# Minibinder variants against a bacterial polymerase nucleotidyl transferase domain-containing protein

The target is a bacterial polymerase nucleotidyl transferase domain-containing protein.

Target sequence: MPVRSLGSSVLRWPSREEVEEALKAWLSRHPIPGLLAAGYFGSYARGEAGVGSDLDLLLLVAHSPLPPWKRPLGLSLEELPVPAEALVYTLEEWKGLPQRSPRLARVLREETRWLLPPP

Starting binder sequence: QPDRPLRDIRMPYREYVIIILFMDDGTFRTRVERNGKMEFNFYGDPATPENVAEGVRDVKARLDQ

A model of the two together, with the target as the first chain:
Amino acid sequence: MPVRSLGSSVLRWPSREEVEEALKAWLSRHPIPGLLAAGYFGSYARGEAGVGSDLDLLLLVAHSPLPPWKRPLGLSLEELPVPAEALVYTLEEWKGLPQRSPRLARVLREETRWLLPPP
Amino acid sequence: QPDRPLRDIRMPYREYVIIILFMDDGTFRTRVERNGKMEFNFYGDPATPENVAEGVRDVKARLDQ
């Protein structure tokens, strides 16, 4: 299990507040075509982030010509202050998620902290 | 890179590159890359020579695990 602190008196892992600030700046620098909503879930959203925690993004777009597994590849996630992954759904896919993946839909609905809320 | 440092120092260490970013607000980052991919990015404050040296030692200790 990763240690939440480095054991360092001078270094720390980025806080949720710092990651949110960086995410807002990242969204501004990298306009995503058709973006309708943006937020994050996982350990940062639950307040459980520690050393080595990833940022788990959730993005909703109006449309995408790409299959779901390819959508994150076009994002500049490496510019975020911690390692990051993204789930990118169209709004239609998001609305249908409870039928296709009810557990995942519940987790995402309950955990996600939205910077740009869904319409 | 999203951080806009005044300057940076890059030091190879094992299969990594440790990058020390000095920020305009008096803080620093110790970023760690492997094969061009960020593995860690630690925040440090304030960016004094003593703190930077201690931070680098702490990062190296982590990477030795």

All structures and effects on binding described here are computed predictions, not laboratory measurements.

Step 1. G44S, on the binder's fourth strand, is predicted to bind far worse than the starting design, which remains the parent sequence. G44 only grazes target V10 and L11, and with serine there the binder can no longer be placed reliably. Glycine may be needed because there is no room for a side chain, or because the strand takes a backbone shape that other residues disfavor.

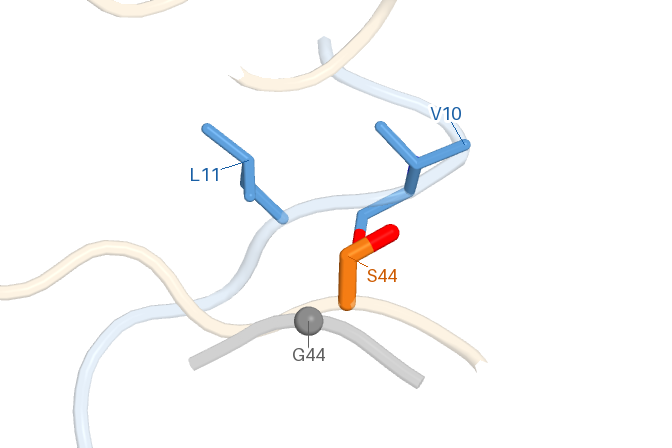
G44S laid onto the parent's pose near target V10 and L11, with the old residue in gray, the new one in orange and target residues in blue. Here and below, any dashes link polar atoms that lie close in one sampled model; a bond that most other predictions lack is treated as absent in the text.

Step 2. F42L, on the same strand, leaves predicted binding about the same. F42 sits against a hydrophobic patch formed by target L6, L11, W13 and V51. Leucine loses V51 but keeps the rest, while binder R31 gains a hydrogen bond to the backbone of target E78. An aromatic ring appears dispensable here, though with no advantage to leucine the parent sequence keeps F42.

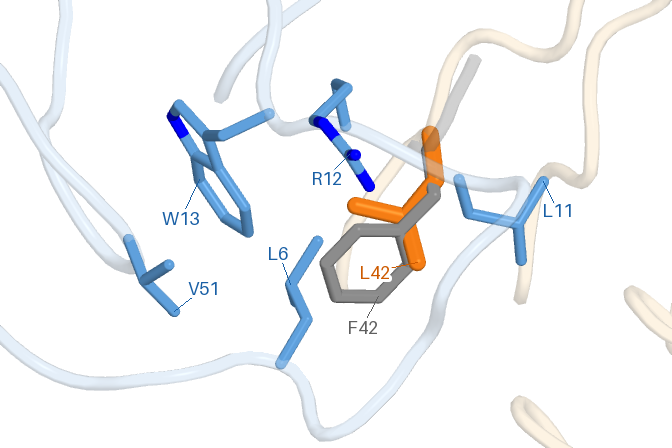
F42L with target L6, L11, R12, W13 and V51.

Step 3. With F42I, the design is predicted to bind far worse, and the mutation is dropped. The fit against target L6, L11, W13 and V51 gives way to an uncertain complex. Since leucine is tolerated, shape seems to matter as well as hydrophobicity: isoleucine branches next to the backbone and may fit the patch poorly.

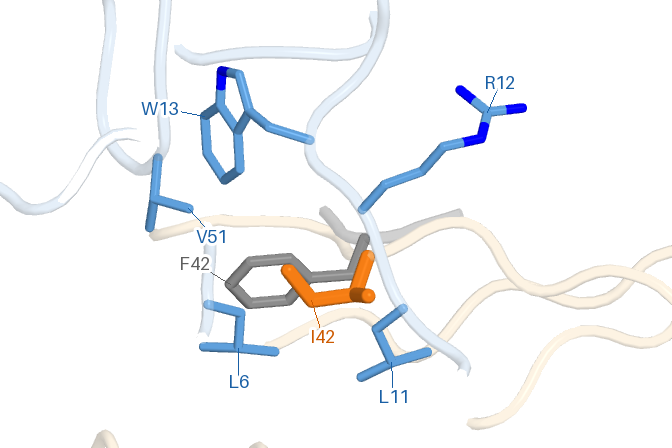
F42I laid onto the parent's pose, with target L6, L11, R12, W13 and V51.

Step 4. F40L, also on the fourth strand, is predicted to bind better and enters the parent sequence. Both phenylalanine and leucine rest against target W13, so the contacts alone do not explain the gain. The smaller aliphatic side chain may settle more easily beside the bulky tryptophan ring.

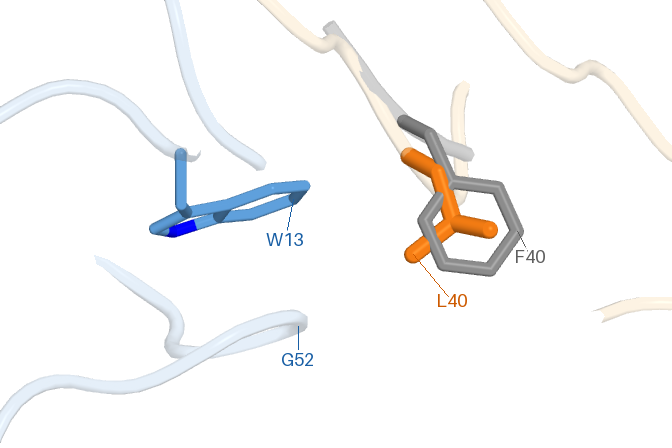
F40L with target W13 and G52.

Step 5. The fourth-strand pair M38L/N41Q is predicted to bind far worse and is not kept. In the parent sequence, M38 lies against target V82 and P83, and N41 hydrogen-bonds to the backbone of target P81. The variant has no dependable placement. Leucine has less reach than methionine and glutamine carries its amide farther out than asparagine, so either could disturb the fit along this target loop.

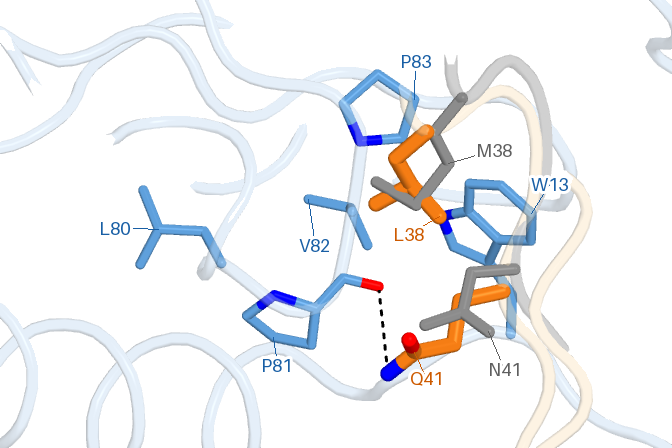
M38L/N41Q with target W13, L80, P81, V82 and P83.

Step 6. Predicted binding is far worse with N41Y/D58T, so the parent sequence stands. N41 bonds to the backbone of target P81, while D58, on the binder's helix, touches and hydrogen-bonds to target S8. After the mutations, the model finds no convincing complex. One replaces a small amide with a large ring and the other removes a charged hydrogen-bond acceptor, but their effects cannot be separated.

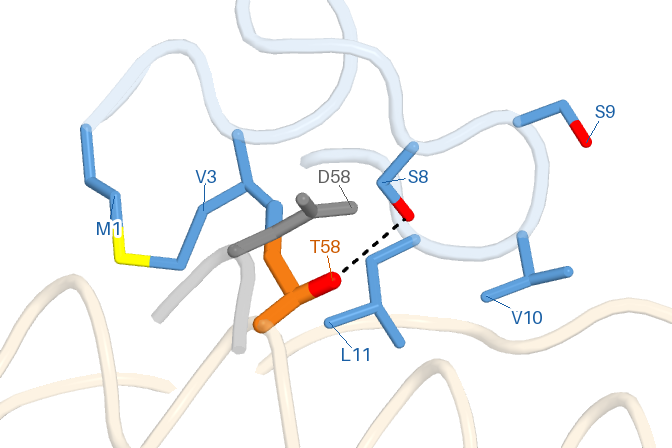
D58T with target M1, V3, S8, S9, V10 and L11.

Step 7. N51I, on the binder's helix, is predicted to bind far worse and is discarded. N51 leans on target V10, whereas the isoleucine variant has no well-defined position on the target. A hydrophobic residue might seem a natural partner for valine, and the contact offers no explanation. Asparagine may help shape this end of the helix, or the branched replacement may crowd it.

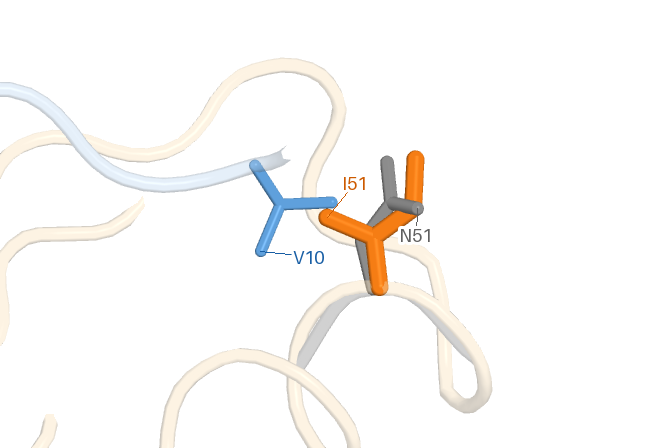
N51I laid onto the parent's pose beside target V10.

Step 8. With R62F, near the other end of the helix, the design is predicted to bind far better and becomes the parent sequence. R62 touches target L6 and V51; phenylalanine keeps both and adds target R4 and S5. Binder Q65 also gains contact with target R4 and a hydrogen bond to the backbone of target S5, and binder T30 meets target L11. A neutral ring probably suits this nonpolar spot better than arginine, and it avoids a positive charge near target R4.

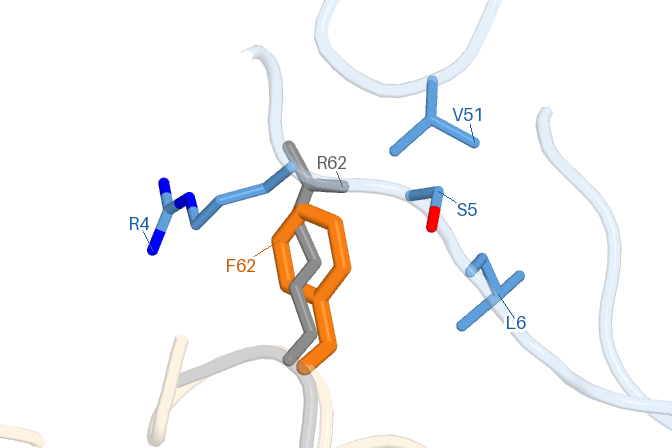
R62F with target R4, S5, L6 and V51.

Step 9. N41V/Y43V, on the fourth strand, is predicted to bind far worse and is set aside. V41 touches target P81 but loses the hydrogen bond to its backbone. V43 retains the main-chain hydrogen bond with target R12 and contact with target R12 and P14, yet no longer reaches target E18 or P81. An added contact between binder F42 and target R12 does not compensate. The lost bond, the lost ring or both may be responsible.

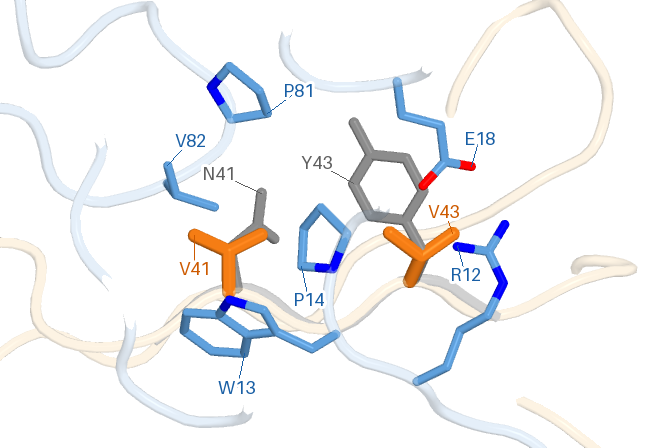
N41V/Y43V with target R12, W13, P14, E18, P81 and V82.

Step 10. V59M, in the binder's helix, makes predicted binding worse, and valine stays. V59 only brushes target L11, whereas methionine makes fuller contact, and binder F42 picks up target R12. More contact is therefore no guarantee of improvement. The longer, flexible side chain may crowd the binder residues already gathered around target L11.

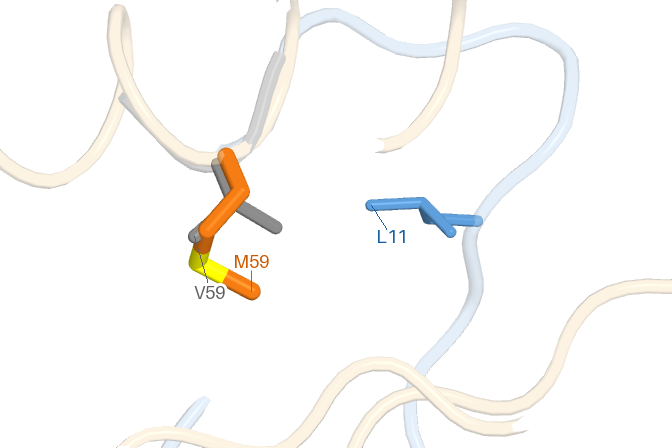
V59M with target L11.

Step 11. The design carrying M38Y/Y43D is predicted to bind far worse, and neither mutation is retained. In the parent sequence, M38 covers target V82 and P83, and Y43 spans target R12, P14, E18 and P81. The variant cannot be positioned with any certainty. Aspartate removes the ring and could be repelled by target E18, although a bulky tyrosine at binder position 38 may also contribute.

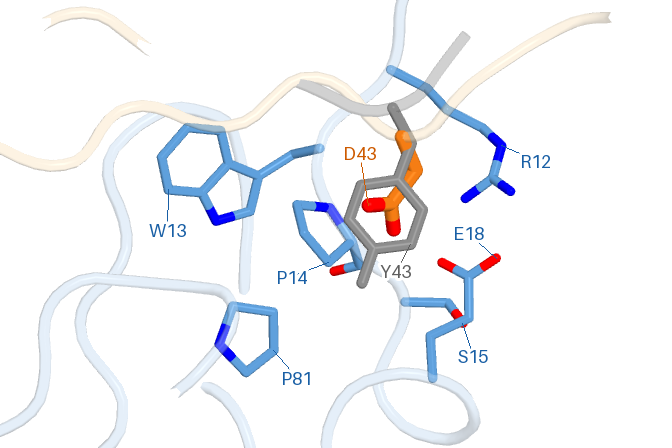
Y43D laid onto the parent's pose, with target R12, W13, P14, S15, E18 and P81.

Step 12. On its own, N41Q is predicted to bind far worse, so N41 remains. Glutamine still hydrogen-bonds to the backbone of target P81, and binder F42 gains contact with target R12, so no lost contact accounts for the drop. The longer side chain may make the same bond with poorer geometry. This suggests that N41Q could be enough to explain step 5, leaving the effect of M38L unknown.

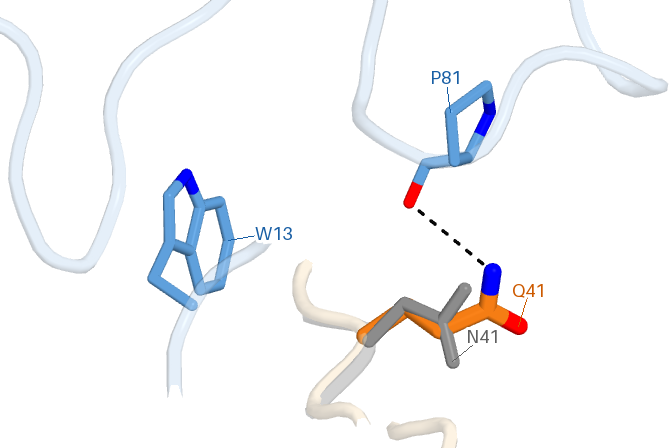
N41Q with target W13 and P81.

Step 13. D3P/Y43F is predicted to bind better, and both mutations join the parent sequence. Like tyrosine, F43 lies against target R12, P14, E18 and P81 and forms the main-chain bond with target R12, so these contacts do not need the hydroxyl. Position 3, in the binder's N-terminal loop, has no lasting target contact before or after. Its neighbor P2 gains target E21, while binder T30 loses target L11. Proline may stiffen the loop and phenylalanine may suit the target prolines, but neither can be credited alone.

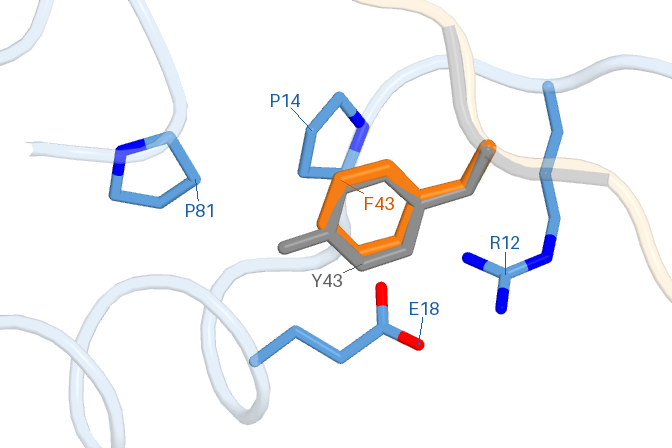
Y43F with target R12, P14, E18 and P81.

Step 14. With P2R in that loop, the binder is predicted to bind worse, and proline is kept. P2 nestles against E21, A22 and A25 on a target helix. Arginine gives up those contacts and ends up near target R29. Despite the glutamate nearby, the likely result is lost packing together with repulsion between positive charges.

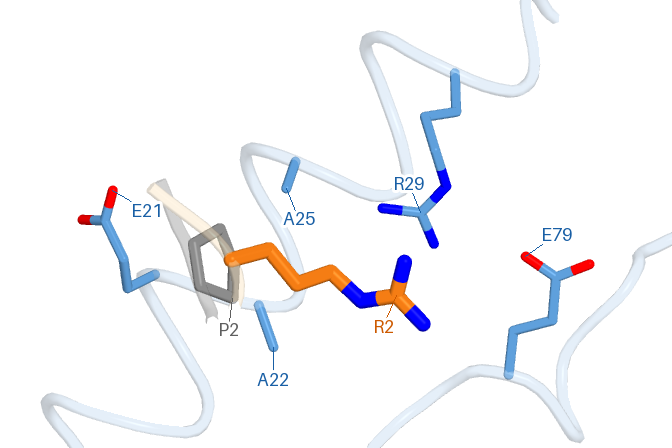
P2R with target E21, A22, A25, R29 and E79.

Step 15. F42I, now made in the current parent sequence, is again predicted to bind far worse and is rejected. Phenylalanine still covers target L6, L11, W13 and V51, while isoleucine yields no trustworthy arrangement of the complex. The mutations adopted since step 3 do not rescue it, which supports a local problem of side-chain shape.

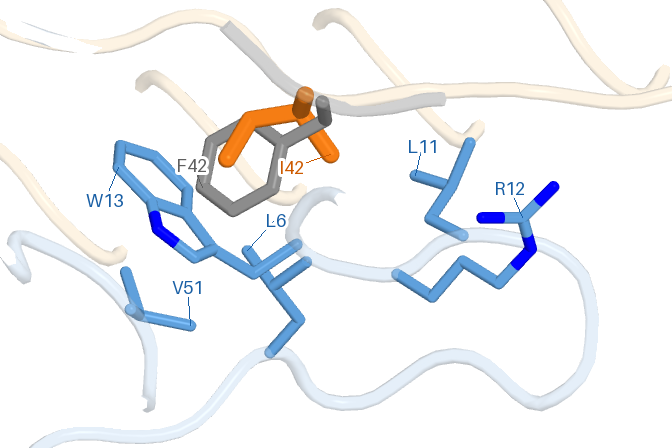
F42I with target L6, L11, R12, W13 and V51.

Step 16. For N41S/F42D, predicted binding is far worse, and the parent sequence is unchanged. N41's bond to the backbone of target P81 and F42's hydrophobic contacts give way to an unresolved binding mode. Serine may be too short for that bond, and burying aspartate against target L6, L11, W13 and V51 should be costly. Either could be sufficient.

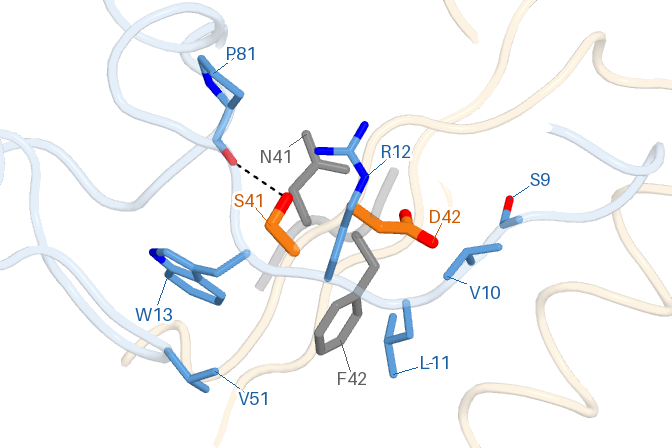
N41S/F42D with target S9, V10, L11, R12, W13, V51 and P81.

Step 17. F28Q/L63Y, on the third strand and the helix respectively, is predicted to bind far worse and is not carried forward. F28 presses against target L11, which glutamine hardly reaches. L63 skims target R4, while tyrosine finds no consistent partner. Binder Q65 also loses target R4, although binder T30 and F42 gain target L11 and R12, respectively. Poorer hydrophobic cover of target L11 and a disturbed helix end are both plausible causes.

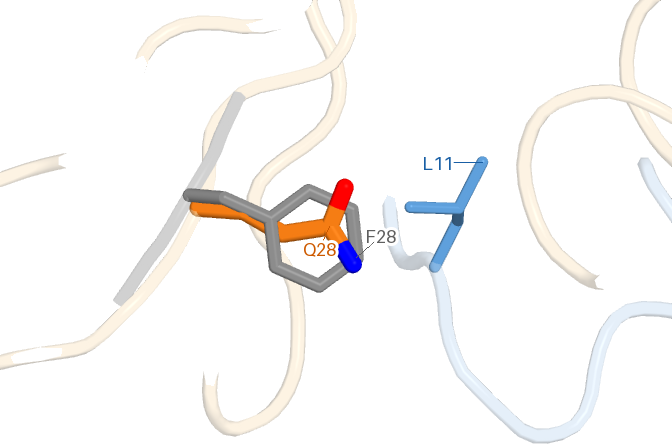
F28Q with target L11.

Step 18. P2N is predicted to bind worse, leaving the parent sequence as it is. Asparagine keeps proline's contacts with target A22 and A25 but loses target E21, while binder T30 regains target L11. Because a neutral replacement also does worse, charge cannot be the whole story at this position. Proline's rigidity or its compact nonpolar ring would account for both results.

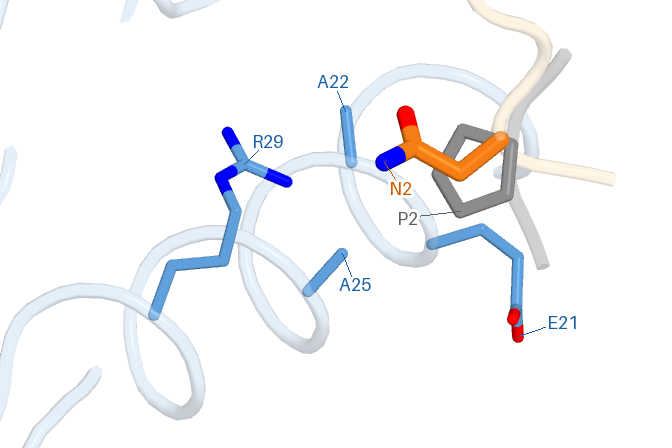
P2N with target E21, A22, A25 and R29.

The best design overall is the one from step 13. It carries D3P/F40L/Y43F/R62F and is predicted to bind far better than the start, in a confidently modelled complex.

Final binder sequence: QPPRPLRDIRMPYREYVIIILFMDDGTFRTRVERNGKMELNFFGDPATPENVAEGVRDVKAFLDQ

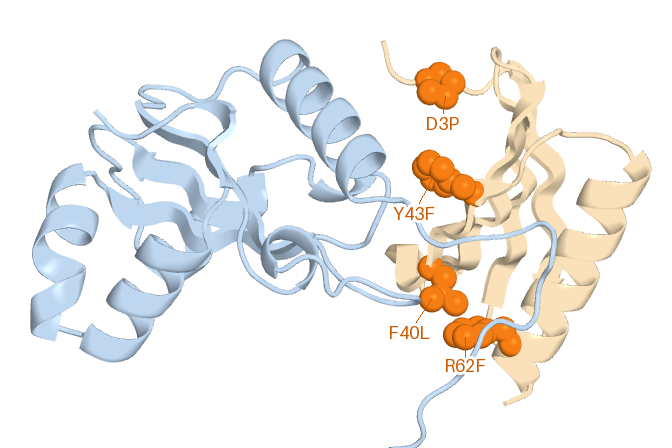
The whole final complex, with the target in pale blue, the binder in pale orange and the side chains that differ from the start as orange spheres.

The predictions favor a binder whose fourth strand fits closely against the target loops around L11 to P14 and P81 to P83. On that strand, position 40 does better with leucine than phenylalanine beside target W13. Position 41 favors asparagine for the bond to the backbone of target P81, and even glutamine is a poor substitute. Position 42 accepts phenylalanine or leucine against the hydrophobic patch. Position 43 pairs its backbone with target R12 and appears best served by an aromatic ring, while position 44 favors glycine over serine. Binder M38 against target V82 and P83, and binder F28 against target L11, are sensible to keep, though neither is tested alone.

On the binder's helix, the largest predicted gain comes from phenylalanine at position 62, facing target R4, S5, L6 and V51. The favored design also retains N51 against target V10, the compact V59, and hydrogen bonds from E54 and D58 to target S9 and S8, respectively. At the binder's N-terminus, proline is the preferred residue at position 2, against the target helix.

The predictions argue against isoleucine at binder position 42 or 51, a longer side chain at 41 or 59, and arginine or asparagine at 2. Less certainly, since the evidence comes from paired mutations, they also disfavor aspartate at 42 or 43 and a polar residue at 28. Along the fourth strand especially, a chemically conservative mutation can carry a large predicted cost, so side-chain length and branching deserve as much attention as polarity.